How does a small protein grip a surface where oily side chains sit among charged ones? This site on the RES family NAD+ phosphorylase from Chitinophaga sp. XS-30 mixes leucines and aromatic rings with arginines and acids, and covering a charge costs energy unless a partner replaces the displaced water.

The target sequence: MDYLKMTITMNLKLHQLSTREYSADPTGFAARFVTGRWHDIGDRCIYTCLRRSQCLIEFSRGGYHFDQELHDMVFTIFDVPGGSLREFAESELPPEWRTWPRPEAARAFGSRILKAADTLVVSFPSAVFPDERIYLINPRHDLIRSVRIMGVENLDTSLYI

The starting design, a 63-residue helical minibinder: MSEEEKEVIKELAKDAVDNGNGSLIILLKAAIKNTKDEEEKEDLEEVLKLTLEFIAEFLEEKQ

A model of the two together, with the target as the first chain:
């Protein structure tokens, strides 16, 4: 046996931008009340990005935001086991997954994947920021117990509003 | 950063100029100040620099 060939699977550092009310919650409970590109009402998931800048770009493409919302924003930083990850290639996705308004086919596809819970994390190409990926943490997977919150970073926007 | 990604940032910069939507700039400045991760800070600064460059270009076009 060659112990030097053992694969070292690094943890993923994933970032969620949210209001404080919905921060630091590994259950993904808040997602149940809305739809997203890859989930339906009732699904639990946490949308994350590899980089803080991507989170901000993704959020800002959502349109105009009131000053009150900007004061309440935080990053939640998750430390996530990397060995339970499924990355979907564009060729595996519904043909019009990237369109606006968000297509039902993408929502149904993602919801089915989340319900199957074959991996802790599923990853899709970003519809917003080309060549980037989004990562959905799936609280239904058994490895959710290994997800840690490394920190919550309050964005203090008061000097800039 | 790809040219397609730069186009996304350019669209947000135009929205800031046309509609007064400064949310990306506000959030970038706050994140740069608060982050302890040097690589993340450099990335955020690059995005901010590009956004401000596009804003300057749009303002020059309006003269």
């Amino acid at each position: 046996m060659d112990y030097l060939k053992m694969t070292i699977t690094m943890n993923l550092k994933l970032h969620q931008l949210s209001t404080r009310e919905y921060s630091a919650d590994p259950t993904g409970f808040a997602a149940r009340f809305v739809t997203g590109r890859w989930h339906d009402i009732g699904d639990r998931c946490i949308y994350t990005c590899l980089r803080r800048s991507q989170c901000l770009i993704e959020f800002s493409r959502g349109g105009y935001h009131f000053d009150q919302e900007l004061h309440d924003m935080v990053f939640t930083i998750f430390d996530v086991p990397g060995g339970s990850l499924r990355e979907f290639a564009e060729s595996e996705l519904p043909p019009e997954w990237r369109t606006w308004p968000r297509p039902e086919a993408a929502r149904a596809f993602g919801s089915r994947i989340l319900k199957a819970a074959d991996t802790l994390v599923v990853s899709f190409p970003s519809a917003v920021f080309p060549d980037e990926r989004i990562y959905l943490i799936n609280p239904r997977h058994d490895l959710i117990r290994s997800v840690r919150i490394m920190g919550v970073e309050n964005l203090d926007t008061s000097l800039y509003i | 950063m790809s040219e397609e990604e730069k186009e996304v940032i350019k669209e947000l910069a135009k929205d800031a100029v046309d509609n007064g939507n400064g949310s990306l700039i506000i959030l970038l400045k706050a994140a740069i100040k608060n982050t302890k991760d040097e690589e993340e800070k450099e990335d955020l600064e690059e995005v901010l620099k590009l956004t401000l460059e596009f804003i300057a270009e749009f303002l020059e076009e309006k003269q």

All structures and outcomes here are computed rather than measured, with binding judged by how a structure prediction model scores each interface. Each mutant is built on the baseline, the best design so far. Substituted residues belong to the binder, and the partners they touch belong to the target.

Problem: Lys29 rests on the target's Tyr160, while Asp43 forms a salt bridge with Arg51 and a hydrogen bond with Ser53. What do Lys29 to Phe and Asp43 to Ala do?

Solution: The mutant is far inferior by the score, and the model cannot place it reliably. Losing the aspartate's polar bonds may matter, but neither substitution is tested alone.

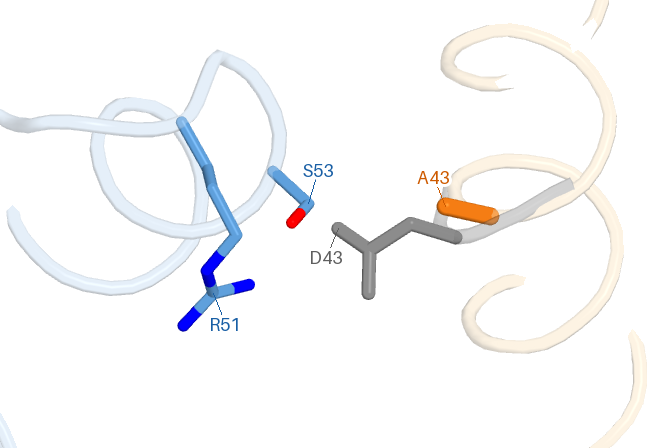
Asp43 to Ala near Arg51 and Ser53, with the old side chain gray, the new one orange and target residues blue. Dashes in these pictures mark polar contacts in a single prediction; the description keeps to bonds found in a majority of the models.

Problem: Met1 has no stable partner, Ser23 touches Leu70, and Glu11 and Asp37 pair with the target's Arg61 and Lys13, respectively. How do Met1 to Arg, Glu11 to Gly, Ser23 to Asp and Asp37 to Gly fare?

Solution: They are predicted to weaken binding. Asp23 adds contact with Phe66, but the glycines give up their salt bridges and Arg1 approaches the like-charged Arg51, which may outweigh that gain.

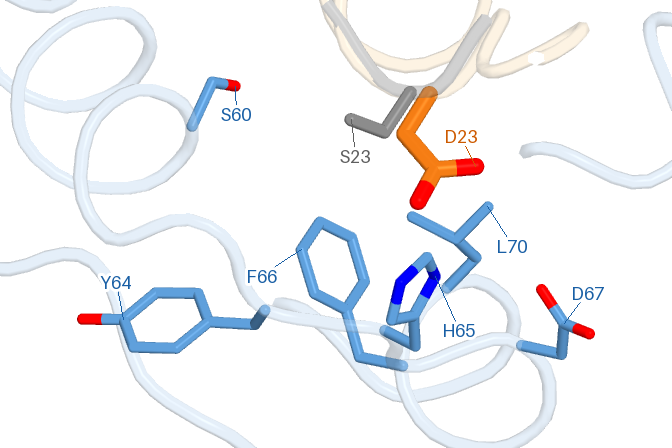
Ser23 to Asp near the target's Phe66 and Leu70.

Problem: Ile9 lies against Ile57, and Glu11 pairs with Arg61. What follows from Ile9 to Leu and Glu11 to Met?

Solution: Predicted binding is about the same, so the baseline stays. Both new side chains keep the old partners, suggesting that packing can substitute for this salt bridge.

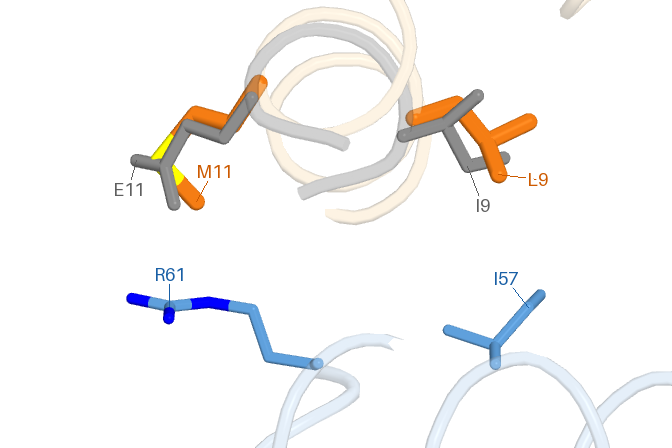
Ile9 to Leu and Glu11 to Met beside the target's Ile57 and Arg61.

Problem: Ser2 grazes Asp131, and Asp43 bonds to Arg51 and Ser53. What about Ser2 to Tyr with Asp43 to Gln?

Solution: The pair is predicted to impair binding sharply. Tyr2 reaches Glu132, but Gln43 only brushes Arg51. Both mutants lacking Asp43 fare badly, hinting that its short, charged side chain suits this spot.

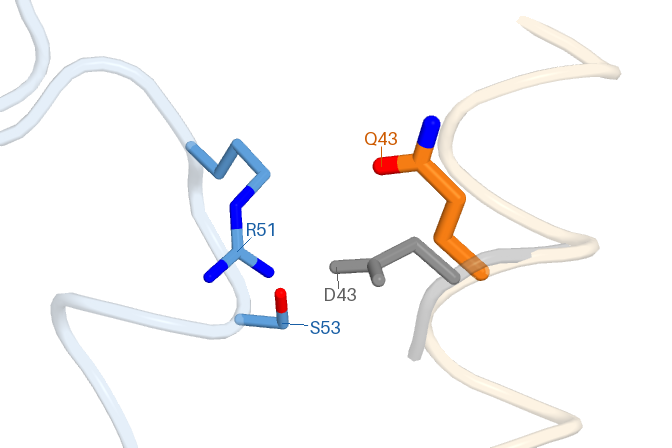
Asp43 to Gln beside the target's Arg51 and Ser53.

Problem: Glu5 touches Phe129 and Pro130 near the acidic Asp131 and Glu132, while Ser23 meets Leu70. What comes of Glu5 to Tyr and Ser23 to Thr?

Solution: This mutant is predicted to strengthen binding and becomes the baseline. Tyr5 hydrogen-bonds to Ser53 and lies against Ile57, Phe129 and Glu132, while Thr23 meets Phe59 and Ser60. Reduced repulsion and added packing may both contribute.

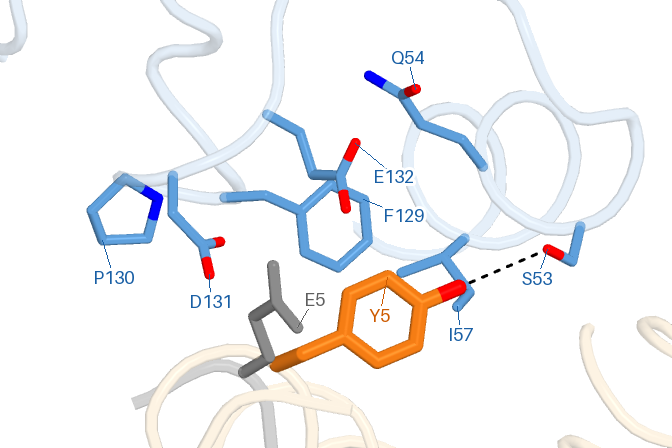
Glu5 to Tyr among the target's Ser53, Ile57, Phe129 and Glu132.

Problem: Ile26 touches Phe66, Thr157 and Tyr160, Leu27 touches Leu56, Phe59 and Leu70, and Glu39 and Glu40 both pair with Arg51. How do Ile26 to Val, Leu27 to Tyr, Glu39 to Lys and Glu40 to Ser compare?

Solution: They are much inferior by the score. Tyr27 gains a hydrogen bond to the backbone of His71, but positions 39 and 40 lose their salt bridges. Removing acids beside the target's arginines is one plausible cost.

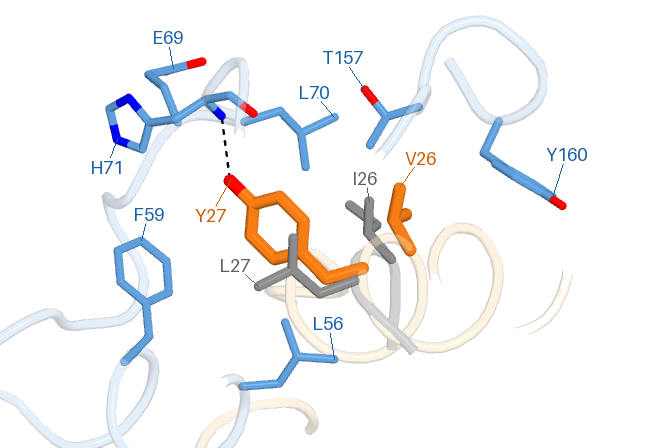
Leu27 to Tyr and Ile26 to Val near the target's Leu56, Leu70, His71 and Tyr160.

Problem: Glu4 touches Pro130, Tyr5 bonds to Ser53, Asn34 bonds to the backbone of Leu155, and Glu40 pairs with Arg51. What happens with Glu4 to Ala, Tyr5 to Met, Asn34 to Ala and Glu40 to Gln?

Solution: The score is roughly level, and the baseline holds. Met5 still covers Ile57 and Phe129, and Gln40 bonds to the backbone of Leu50 and Arg52. The binder's Asp43 picks up a salt bridge with Arg51, perhaps compensating for the lost charge.

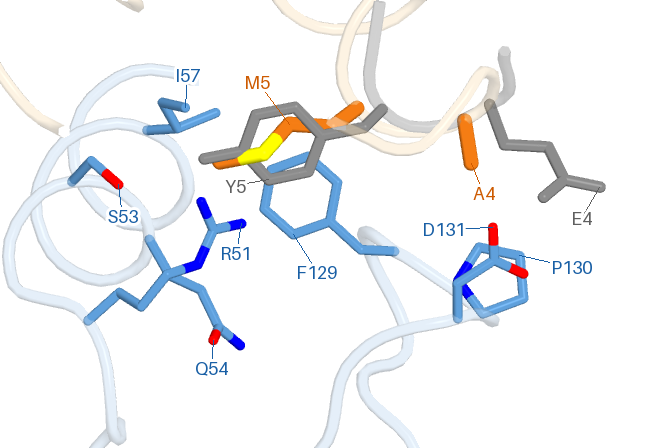
Tyr5 to Met and Glu4 to Ala near the target's Ile57, Phe129 and Pro130.

Problem: Glu4 meets Pro130, Ile9 meets Ile57, Leu24 spans Leu56, Ile57 and Ser60, and Glu39 pairs with Arg51. What do Glu4 to Ala, Ile9 to Leu, Leu24 to Val and Glu39 to Asp bring?

Solution: Binding is predicted to weaken. Val24 reaches only Ser60, and Asp39 trades the salt bridge for a backbone hydrogen bond. These shortenings are the likelier causes, since the other substitutions also appear in neutral mutants.

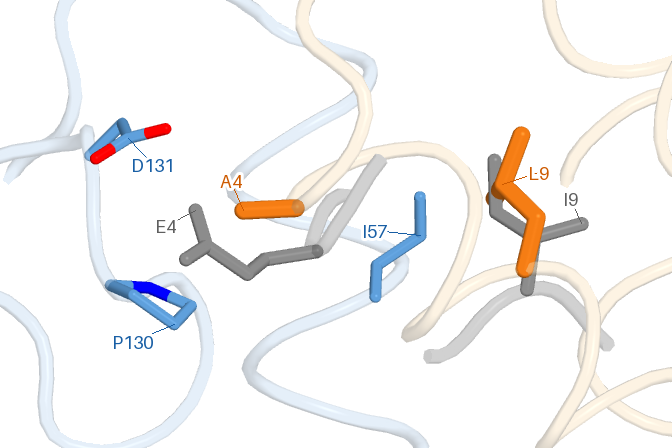
Glu4 to Ala and Ile9 to Leu with the target's Ile57, Pro130 and Asp131.

Problem: Glu11 and Leu12 contact Arg61, Leu27 sits among Leu56, Phe59 and Leu70, and Lys36 touches Glu153. What of Glu11 to Gln, Leu12 to Glu, Leu27 to Thr and Lys36 to Asp?

Solution: They are predicted to impair binding severely, and no trustworthy complex emerges. Making the leucines polar may remove useful hydrophobic packing, though there are no contacts to check.

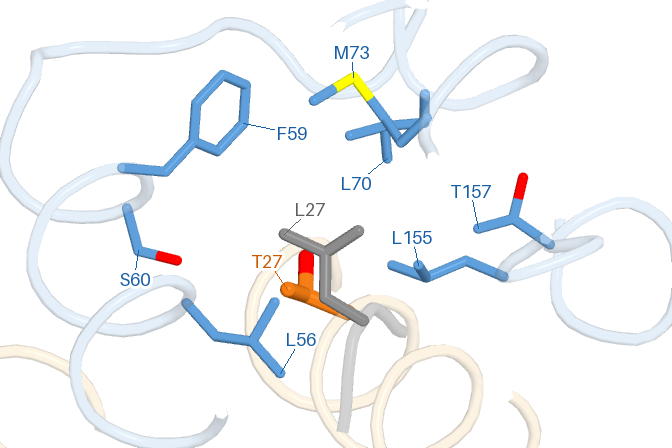
Leu27 to Thr, overlaid on the baseline pose, near the target's Leu56, Phe59 and Leu70.

Problem: Glu4 rests on Pro130, and Leu44 on Arg52 and Ser53. How do Glu4 to Met and Leu44 to Asp perform?

Solution: The mutant is far inferior by the score. Met4 keeps Pro130, and Asp44 forms a salt bridge with Arg52. That bridge may not repay the cost of losing leucine's packing and stripping water from an acid.

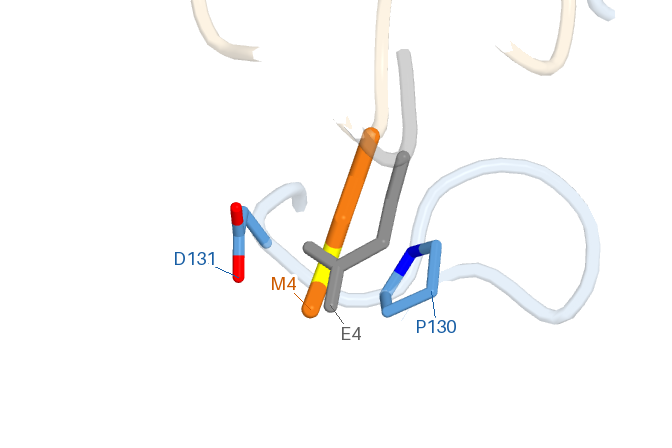
Glu4 to Met beside the target's Pro130 and Asp131.

Problem: Glu4 touches Pro130, Ile26 and Lys29 share Tyr160, and Asn34 bonds to Leu155. What results from Glu4 to Arg, Ile26 to Val, Lys29 to Val and Asn34 to Ile?

Solution: Predicted binding weakens greatly. Both valines still touch Tyr160, but the binder's Ala30 loses Thr157 and Tyr160. Valine and isoleucine branch close to the backbone and may disturb how this helix sits.

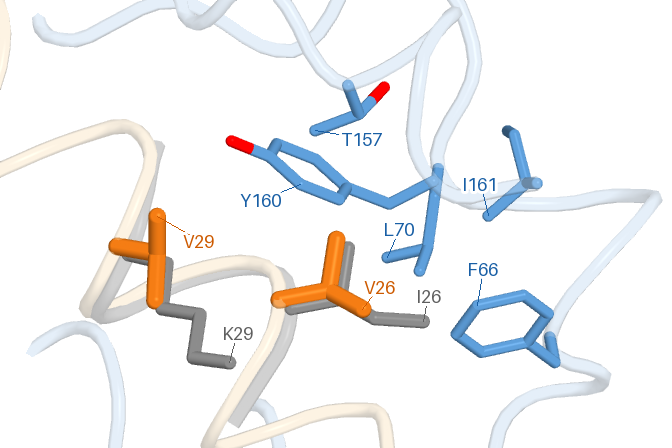
Ile26 to Val and Lys29 to Val near the target's Leu70, Thr157 and Tyr160.

Problem: Tyr5 and Val8 share Phe129, Ile26 touches Phe66, Thr157 and Tyr160, and Asn34 bonds to Leu155. Where do Tyr5 to Glu, Val8 to Ala, Ile26 to Glu and Asn34 to Gln lead?

Solution: They are predicted to impair binding heavily. Glu5 pairs with Arg51 but sits near the like-charged Glu132, Ala8 retains only Phe129, and Glu26 scarcely reaches Thr157. Lost hydrophobic contact is a likely cause.

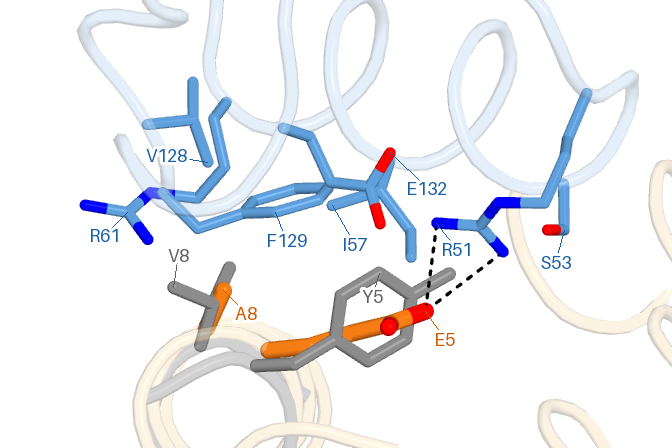
Tyr5 to Glu and Val8 to Ala near the target's Arg51, Phe129 and Glu132.

Problem: Asn21 grazes Tyr64, Ala30 nestles against Leu155, Thr157 and Tyr160, Asp37 pairs with the target's Lys13, and Glu40 with Arg51. What about Asn21 to Lys, Ala30 to Ser, Asp37 to Glu and Glu40 to Arg?

Solution: The mutant is greatly inferior by the score, with no dependable placement. Repulsion between Arg40 and the target's Arg51 and Arg52 is one possible reason.

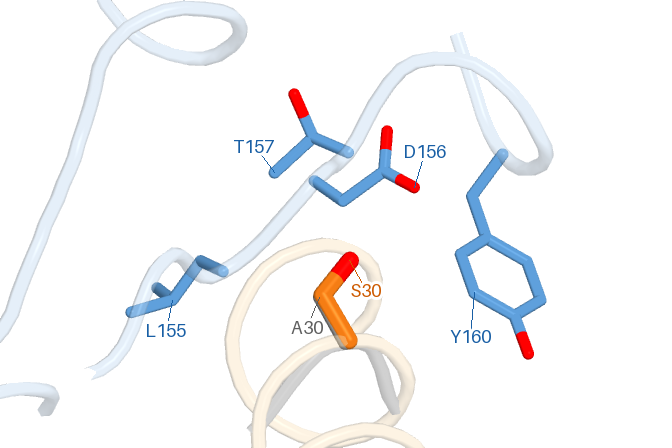
Ala30 to Ser near the target's Leu155, Thr157 and Tyr160.

Problem: Leu24 covers Leu56, Ile57 and Ser60, while Glu40 engages the target's His15, Arg51 and Arg52. How do Leu24 to Glu and Glu40 to Lys fare?

Solution: They are predicted to weaken binding drastically, leaving the pose uncertain. Either an acid on an oily patch or a lysine beside arginines could be responsible.

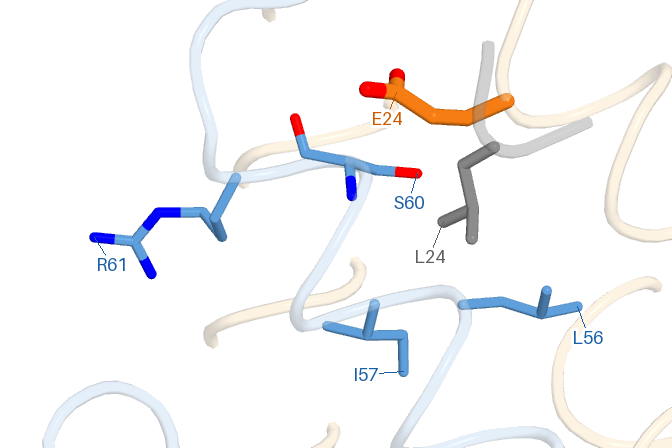
Leu24 to Glu, overlaid on the baseline pose, near the target's Leu56, Ile57 and Ser60.

Problem: Leu28 touches Leu56, and Lys29 touches Tyr160. What do Leu28 to Tyr and Lys29 to Val do?

Solution: The pair is far inferior by the score. Val29 keeps Tyr160 and Tyr28 spreads over Ser53, Leu56 and Ile57, but the binder's first helix loses some packing. The larger ring may be nudging it aside.

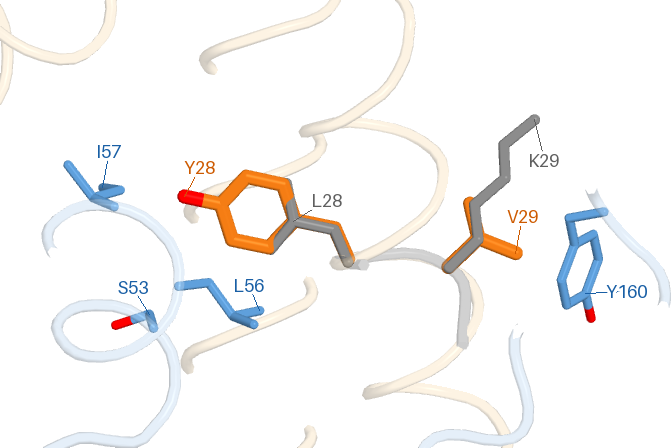
Leu28 to Tyr and Lys29 to Val with the target's Ser53, Leu56, Ile57 and Tyr160.

Problem: Ser2 brushes Asp131, Ala30 faces Leu155, Thr157 and Tyr160, Thr35 bonds to Arg52, and Glu39 pairs with Arg51. What follows from Ser2 to Ala, Ala30 to Leu, Thr35 to Met and Glu39 to Asp?

Solution: Predicted binding is badly impaired, and the model finds no convincing arrangement. Leucine may be too large for alanine's niche, although methionine also lacks threonine's hydrogen-bonding hydroxyl.

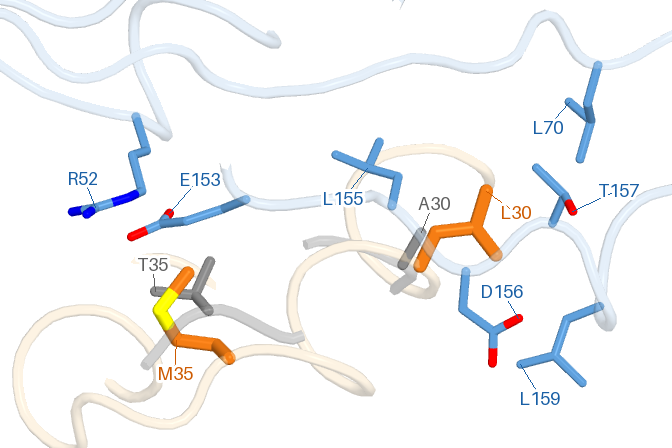
Ala30 to Leu and Thr35 to Met near the target's Arg52, Leu155 and Thr157.

Problem: Glu11 pairs with Arg61, Leu24 covers Leu56 and Ile57, Lys29 meets Tyr160, and Glu40 pairs with Arg51. What comes of Glu11 to Gln, Leu24 to Ala, Lys29 to Arg and Glu40 to Arg?

Solution: This mutant is much inferior by the score and cannot be positioned with confidence. As in earlier mutants, shrinking Leu24 and making position 40 positive are the suspects.

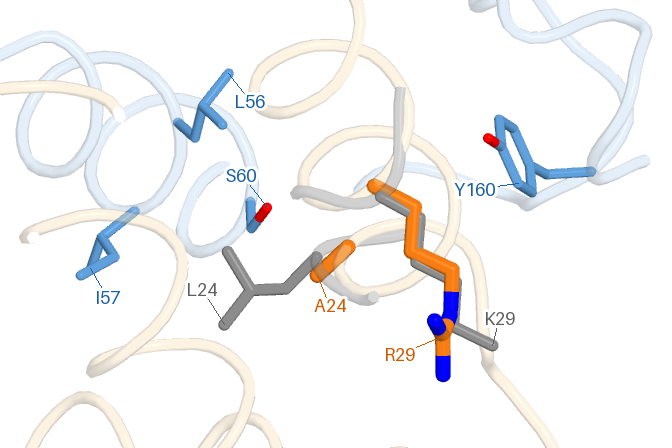
Lys29 to Arg and Leu24 to Ala, overlaid on the baseline pose, near the target's Leu56, Ile57 and Tyr160.

Problem: Ser2 grazes Asp131, and Glu4 touches Pro130 near that same acid. What happens with Ser2 to Gly and Glu4 to Thr?

Solution: Predicted binding is essentially unchanged, and the baseline stays. Gly2 has no lasting partner and Thr4 only skims Phe129, so these positions seem to contribute little.

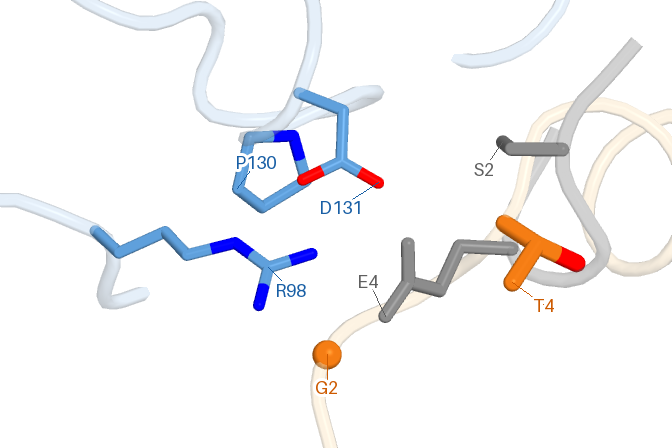
Glu4 to Thr and Ser2 to Gly near the target's Arg98, Pro130 and Asp131.

Problem: Leu12 touches Ser60 and Arg61, Gly20 has no stable partner, Gly22 grazes Phe66, and Asn34 bonds to Leu155. How do Leu12 to Ala, Gly20 to Asn, Gly22 to Asn and Asn34 to Ala compare?

Solution: They are predicted to improve binding and are carried forward. Ala12 still touches Arg61, Ala34 loses the hydrogen bond, and neither new asparagine holds the target. The binder's Asp15 gains a salt bridge with Arg61, and its Glu40 with Arg52. A smaller residue 12 may let the target's Arg61 reach farther, but no substitution can be credited alone.

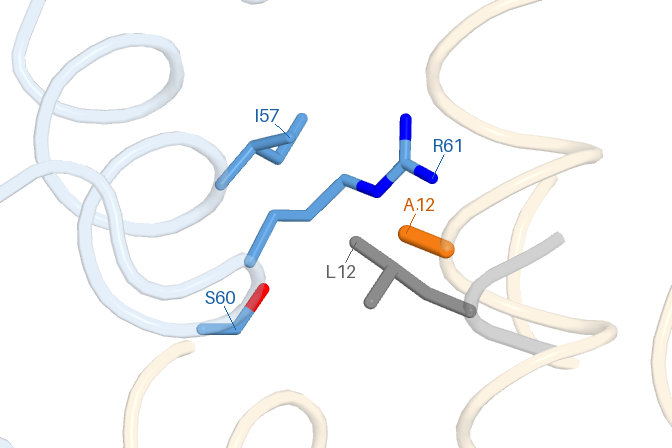
Leu12 to Ala near the target's Ile57, Ser60 and Arg61.

That mutant is the best overall, far superior to the start by the score and with a confidently modelled interface. It carries Glu5 to Tyr, Leu12 to Ala, Gly20 to Asn, Gly22 to Asn, Ser23 to Thr and Asn34 to Ala.

The final sequence: MSEEYKEVIKEAAKDAVDNNNNTLIILLKAAIKATKDEEEKEDLEEVLKLTLEFIAEFLEEKQ

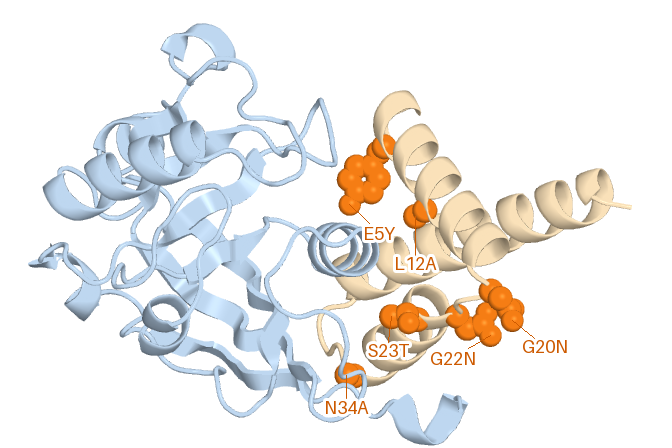
The final complex, with the target pale blue, the binder pale orange and side chains that differ from the start as orange spheres.

Because every mutant combines substitutions, the lessons for single positions are inferences. The predictions favor a hydrophobic face on the binder's second helix: leucines at 24, 27 and 28 around the target's Leu56, with Ile26 and a small Ala30 against its Thr157 and Tyr160. On the first helix, they favor a large uncharged residue at 5, tyrosine or possibly methionine, joining Val8 against the target's Phe129. Alanine at 12 and an acid at 15 appear to suit the target's Arg61.

Around the target's Arg51, Arg52 and Ser53, the predictions favor Asp43, Leu44 and a hydrogen-bonding glutamate or glutamine at 40 on the binder. They argue against positive charge at 40, losing the acid at 43, placing acids at 24, 26 or 44, shortening Leu24, and adding bulk at 28 or 30.